The target is a bacterial metal-sulfur cluster biosynthetic enzyme, or possibly one domain of it. Its binding site combines loops and helices with the end of the chain, mixing hydrophobic side chains with acidic ones.

Target sequence: MEKEEAMNIDSLPENLISVFSEVKHPAIASSLIDLGIIRDVTVDARTVRVTFAFPFPDIPIEDVLVSSIADPIRKLGYEIEHAIEVMTDQERDEFLRLETEGWQGL

The starting design, a 73-residue minibinder: GPRYRKFSEEEKRREGEELKRKIKEELKKMDPSLSIRDKERELGRMVLYNGEKQPDLVEVKREVIKEVLREIQ

Co-folded model of the target and the binder:
């Protein structure tokens, strides 16, 4: 928490905290936040800005992952903007470790 | 909103058949002692992380991987 100021999830409205805490990867028994896929969440008026970090460029499930967050946020009445980043090698290694530990199936 | 290309049912069948051949080739390269769960995870990267960004094919690819793994259990 101390090192992840950009997440700052505890300062968000409670309905947004619920979305970010509960949305999970389709194949891994962990939230997108715990996997390191979600970062840099900010809210400005009624606009939510989110950065998605993926382990590889141009992943096939990009739209699935983005929509899993964006759709509930829009249903709450927010506008959402997002950016896409690719994980560093260190971040990818940690993601792959978490994937192995939490793999639940396709 | 608009997505990448939509595939017809015939195109999905052909893509599934091609993927099935690729999966069988990848299985030959894998450590034969891996569990089915570990094999699924390794093959799942073809659907989740590698390959062309073709969202309309994700479900077809998922089902083909499951089918092949059921055949070898």
């Amino acid at each position: 928490m101390e090192k992840e100021e950009a997440m700052n999830i505890d300062s968000l409205p409670e309905n947004l905290i619920s979305v970010f805490s509960e949305v999970k990867h389709p194949a891994i028994a962990s939230s997108l936040i715990d996997l390191g896929i979600i970062r840099d969440v900010t809210v400005d008026a009624r606009t939510v800005r989110v950065t998605f970090a993926f382990p590889f460029p141009d992943i096939p499930i990009e739209d699935v992952l983005v929509s899993s967050i964006a759709d509930p946020i829009r249903k709450l009445g927010y506008e959402i903007e997002h950016a896409i980043e690719v994980m560093t090698d260190q971040e990818r290694d940690e993601f792959l470790r978490l994937e192995t530990e939490g793999w639940q199936g396709l | 909103g608009p997505r990448y290309r939509k595939f017809s049912e015939e195109e999905k069948r052909r893509e599934g058949e091609e993927l099935k051949r690729k999966i069988k080739e990848e299985l030959k390269k894998m450590d034969p002692s891996l569990s089915i769960r570990d094999k699924e995870r390794e093959l799942g990267r073809m659907v989740l992380y590698n390959g062309e960004k073709q969202p309309d094919l994700v479900e077809v690819k998922r089902e083909v991987i499951k089918e092949v793994l059921r055949e070898i259990q």

All structures and binding effects here are computed, not measured. Each variant is built on the best design so far, the template, and compared with it.

Introducing Val47Trp is predicted to leave binding about the same. Valine, in the binder's second helix, only grazes target Pro60 and Ile61, and the much larger tryptophan merely brushes Pro60. Elsewhere, hydrogen bonds form while some packing is lost. The added bulk seems to find no pocket, and valine stays.

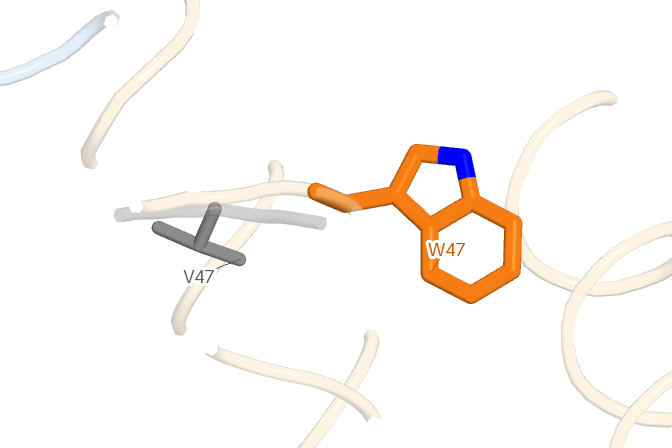
Val47Trp, with the old side chain gray and the new one orange; target residues, blue in other close-ups, are too distant to appear. Each close-up shows one of several predicted models, with close polar atoms joined by dashes; the discussion ignores those that don't recur across predictions.

Asn50His is classed as affinity-enhancing in the prediction. In the loop after the second helix, asparagine hardly reaches target Pro60, whereas histidine rests against target Phe56. Pairing a flat ring with an aromatic neighbor plausibly explains the gain, and His50 joins the template.

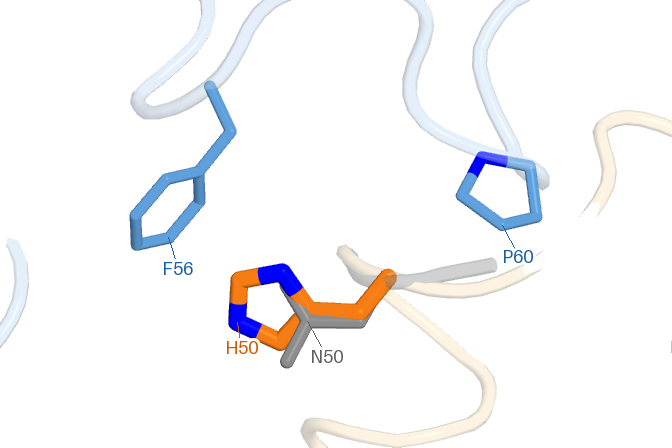
Asn50His beside target Phe56 and Pro60.

With Val58Ile, predicted binding goes up. Valine in the third helix lies against target Pro60 and Ile61, while isoleucine settles on Ile61 alone. The extra carbon may give a snugger hydrophobic fit, though the contacts alone don't show why. Ile58 is carried forward.

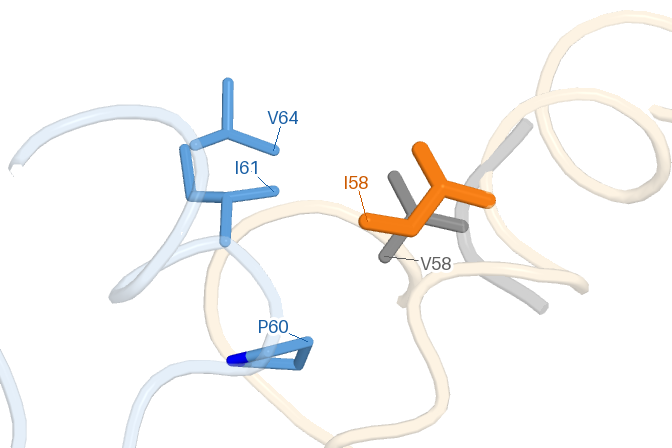
Val58Ile with target Pro60, Ile61 and Val64.

Arg37Lys leaves modelled binding essentially unchanged. Arginine in the second helix leans on target Trp103 and hydrogen-bonds to the backbone of Thr100 and Trp103. Lysine keeps the packing without those bonds, which suggests they are dispensable here. The template retains arginine.

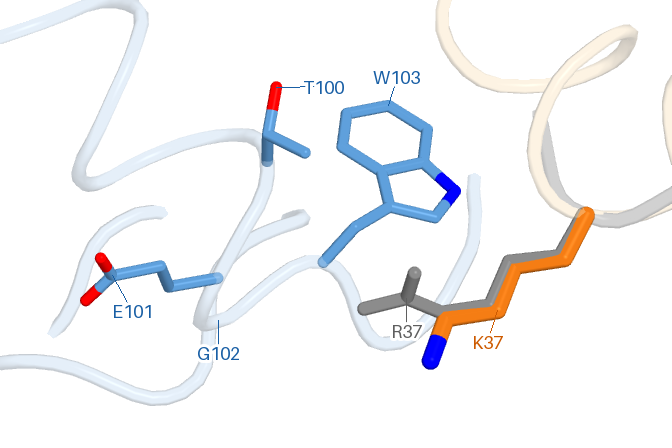
Arg37Lys near target Thr100, Glu101, Gly102 and Trp103.

Following Gly44Ser, computed affinity decreases. Glycine in the second helix just skims target Leu106. Serine presses against both Trp103 and Leu106, and other contacts appear, but binder Glu40 loses its packing on target Trp103, Gly105 and Leu106. Even a small side chain may crowd this spot, so glycine stays.

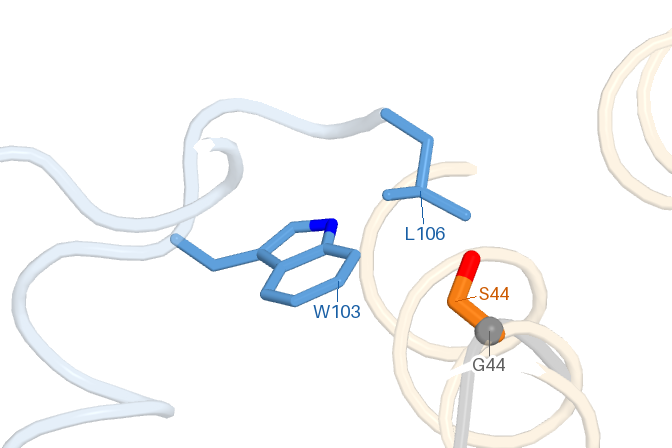
Gly44Ser with target Trp103 and Leu106.

For the Arg37Lys/Gly51Pro variant, predicted affinity declines sharply. Lys37 again gives up the backbone hydrogen bonds, while loop position 51 trades a faint contact with target Pro60 for one with Asp58. Binder His50 leaves target Phe56, and binder Lys53 loses a salt bridge to target Asp58. Since Arg37Lys was neutral alone, proline is the likelier cause. Neither swap is kept.

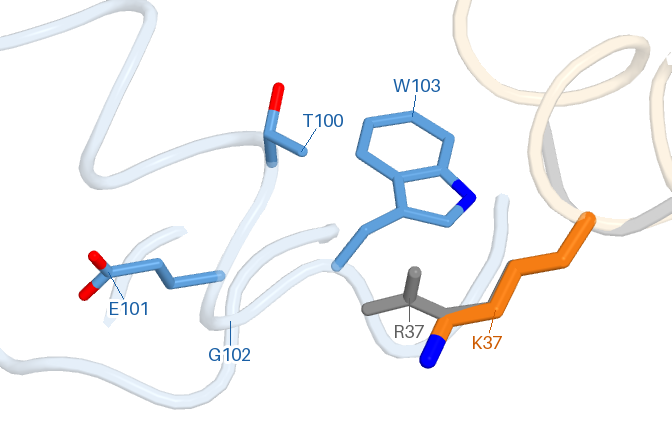
The Arg37Lys swap of this pair, with target Thr100 through Trp103.

Introducing Arg37Lys/Glu40Asp is expected to lower binding. Lys37 still lies on target Trp103 and bonds to its backbone, but lets go of Thr100. Aspartate at 40, also in the second helix, preserves glutamate's hydrogen bond to Trp103 but not its packing on Trp103, Gly105 and Leu106. Binder Ile65 also slips off target Leu106. Shortening both side chains may loosen the hold on the target's tail, and the pair is dropped.

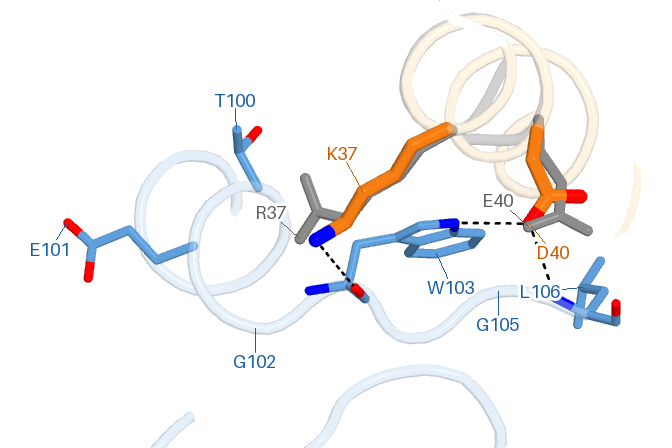
Arg37Lys/Glu40Asp with target residues including Thr100, Trp103, Gly105 and Leu106.

Tyr4Arg/Gly51Pro is computed to be affinity-reducing. Tyrosine in the binder's opening loop grazes target Asp63, whereas arginine finds no lasting partner. Pro51 only brushes target Pro57, Asp58 and Pro60. Binder His50 again parts from target Phe56, and binder Lys53 loses its packing and salt bridge with target Glu62. Those losses suggest a disturbed loop around the proline, and the template stands.

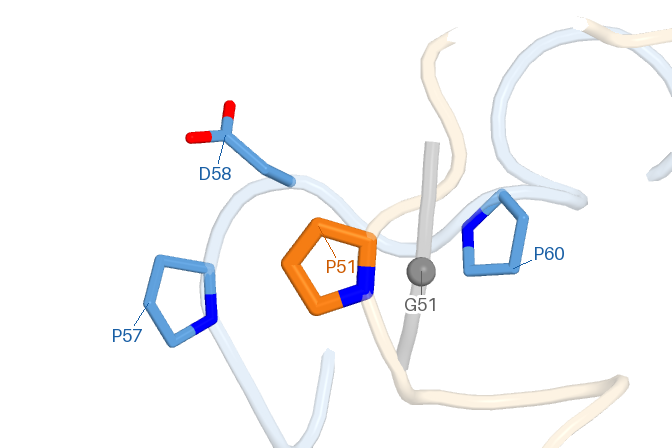
The Gly51Pro swap of this pair, with target Pro57, Asp58 and Pro60.

With Tyr49Arg, predicted binding goes far down. Tyrosine, at the end of the second helix, nestles among target Pro55, Phe56, Phe95 and Glu99, and hydrogen-bonds to Glu99. The arginine variant cannot be placed reliably, so its contacts are unknown. A flexible, charged side chain is probably a poor substitute for a ring in this largely hydrophobic pocket, even with an acid nearby. Tyrosine stays.

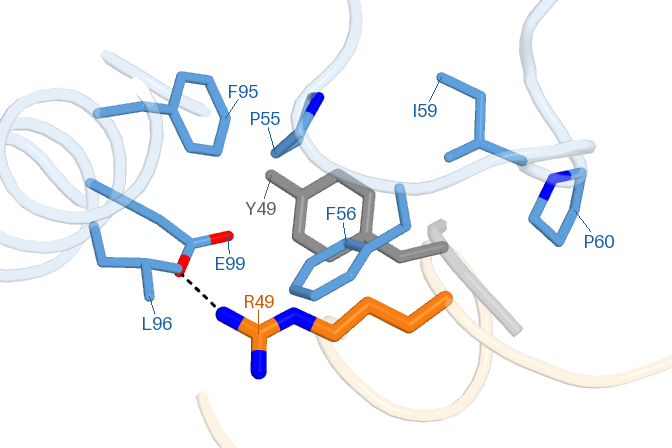
Tyr49Arg among target residues including Pro55, Phe56, Phe95 and Glu99.

Gly51Pro alone greatly weakens modelled binding. Glycine hardly meets target Pro60, and proline has no persistent contact, so the effect looks indirect. Binder His50 comes off target Phe56, and binder Lys53 stops packing against target Glu62. Glycine allows backbone angles that proline's ring forbids, and this loop may need them to position its side chains. The swap is discarded.

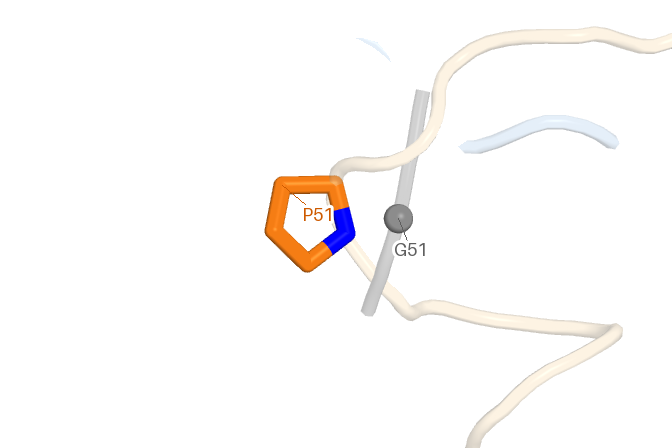
Gly51Pro, with the old binder laid onto the new pose and no target residue near enough to draw.

Following Asp38Glu/Gly51Pro, computed affinity decreases steeply. Asp38, in the second helix, has no stable target contact in the template, and the variant's binding arrangement is too uncertain to read. The result resembles that of proline alone, so it says little about Asp38Glu. Both swaps are set aside.

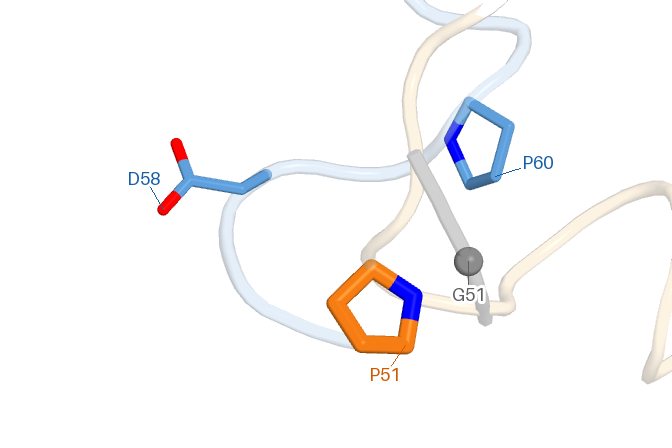
Gly51Pro near target Asp58 and Pro60, with the variant laid onto the template's pose.

For the Glu15Leu/Arg45Ala variant, predicted affinity improves. Position 15, in the first helix, has no lasting target contact before or after. Alanine at 45, in the second helix, removes a salt bridge to target Glu99. Meanwhile, binder Leu48 gains packing against target His25, and binder Arg41 loses a hydrogen bond to target Thr100. These contacts don't clearly explain the gain. Leucine and alanine both favor helices and might steady the fold, but neither can be credited separately. Both enter the template.

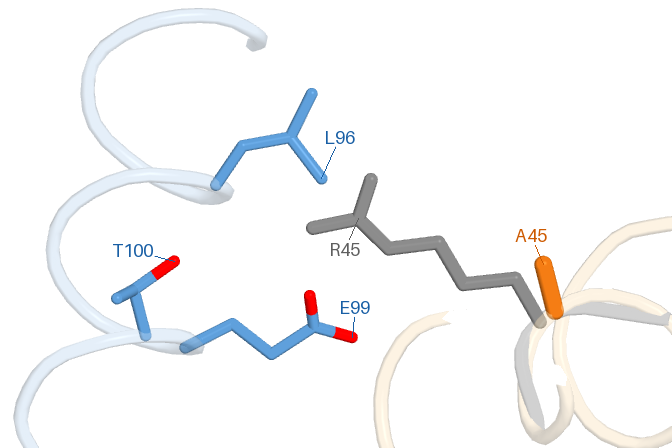
The Arg45Ala swap of this pair, with target Leu96, Glu99 and Thr100.

Introducing Glu40Asp is predicted to leave binding intact. Aspartate keeps the hydrogen bond and packing with target Trp103, and exchanges packing on Gly105 and Leu106 for a bond to the Leu106 backbone. The earlier loss with Arg37Lys may therefore reflect that pairing or the older template. Binder His50 also leaves target Phe56 here, so losing that contact probably cannot explain the proline results by itself. Glutamate remains.

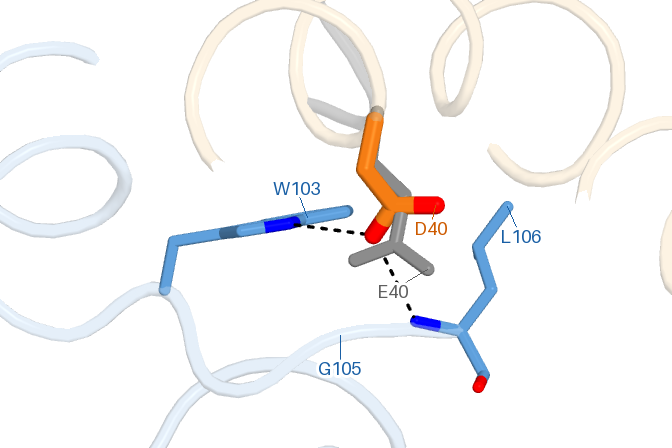
Glu40Asp with target Trp103, Gly105 and Leu106.

Lys53Arg comes out as affinity-neutral in the prediction. This loop lysine lies against target Pro60 and Glu62 and forms a salt bridge with Glu62. Arginine does the same and adds a bridge to target Asp58. Surface charge pairs compete with water, which may be why the addition brings no clear benefit. The template keeps lysine.

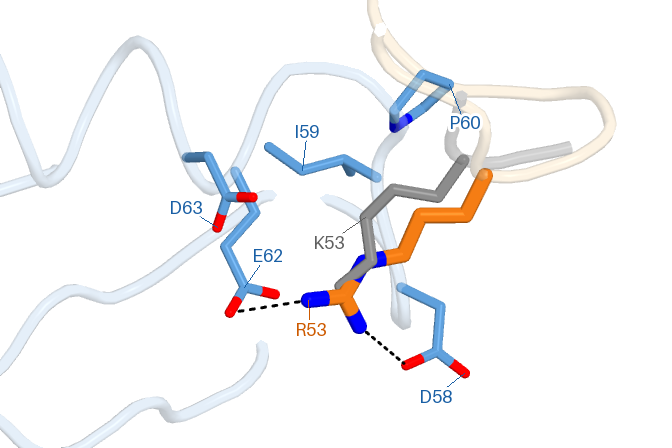
Lys53Arg with target residues including Asp58, Pro60 and Glu62.

With Arg37Lys/Gly51Pro on the updated template, expected binding drops a long way. In the template, Arg37 holds target Thr100 and Trp103 while Gly51 skims target Pro60, but the variant yields no trustworthy complex for comparison. Leu15 and Ala45 apparently do not make proline tolerable, and the pair is left out.

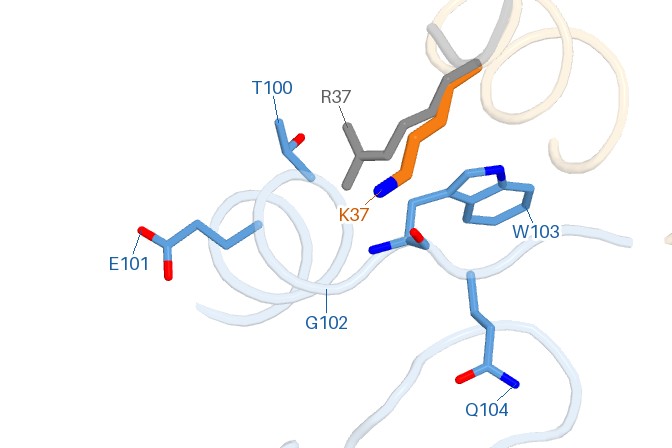
Arg37Lys near target Thr100 through Gln104, with the variant laid onto the template's pose.

Ile65Trp severely weakens predicted binding. Isoleucine in the third helix rests on Leu106, the last residue of the target chain. With tryptophan, the binder's position becomes uncertain. The large ring may not fit beside that residue or against the binder's own helices, though no contacts confirm this. Isoleucine stays.

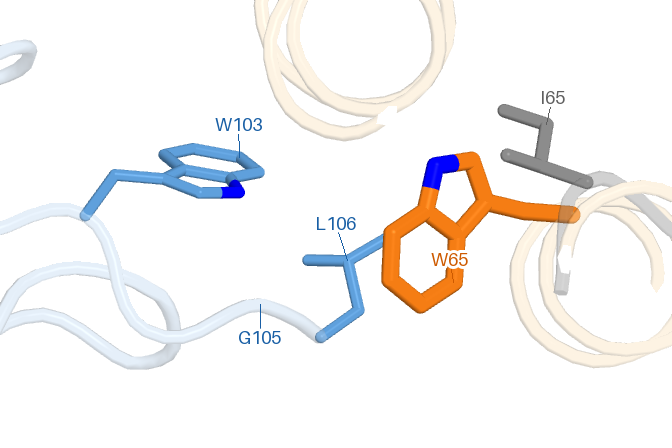
Ile65Trp with target Trp103, Gly105 and Leu106.

The best design overall carries Glu15Leu/Arg45Ala/Asn50His/Val58Ile. It is predicted to bind far better than the starting design, with a confidently modelled interface.

Final sequence: GPRYRKFSEEEKRRLGEELKRKIKEELKKMDPSLSIRDKERELGAMVLYHGEKQPDLIEVKREVIKEVLREIQ

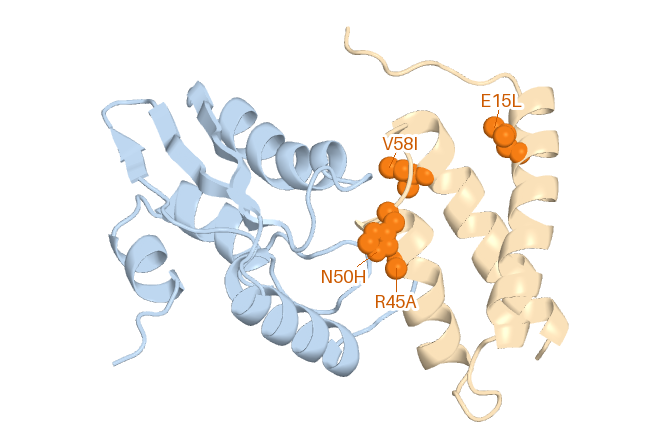
The final complex, with the target pale blue, the binder pale orange and the Glu15Leu/Arg45Ala/Asn50His/Val58Ile side chains as orange spheres.

Against this target, the predictions favor rings near target Phe56 and medium-sized hydrophobic side chains near target Ile61 and Leu106. On the binder, that means tyrosine at 49, histidine at 50, leucine at 48 and isoleucine at 58 and 65.

Long charged side chains surround that center. Binder Arg37, Glu40 and Arg41 lie against target Trp103, binder Arg62 and Lys66 hydrogen-bond to the backbone of target Leu106, and binder Lys53 pairs with target Glu62. Lysine at 37, aspartate at 40 and arginine at 53 are each tolerated singly. Leu15 and Ala45 are favored as a pair, although neither steadily touches the target.

The swaps to avoid, on these predictions, are proline at binder position 51, arginine at 49 and tryptophan at 65, with smaller penalties for serine at 44 and for shortening 37 and 40 together. The favored design keeps glycine at 44 and 51, where space and backbone freedom appear to matter more than added contacts.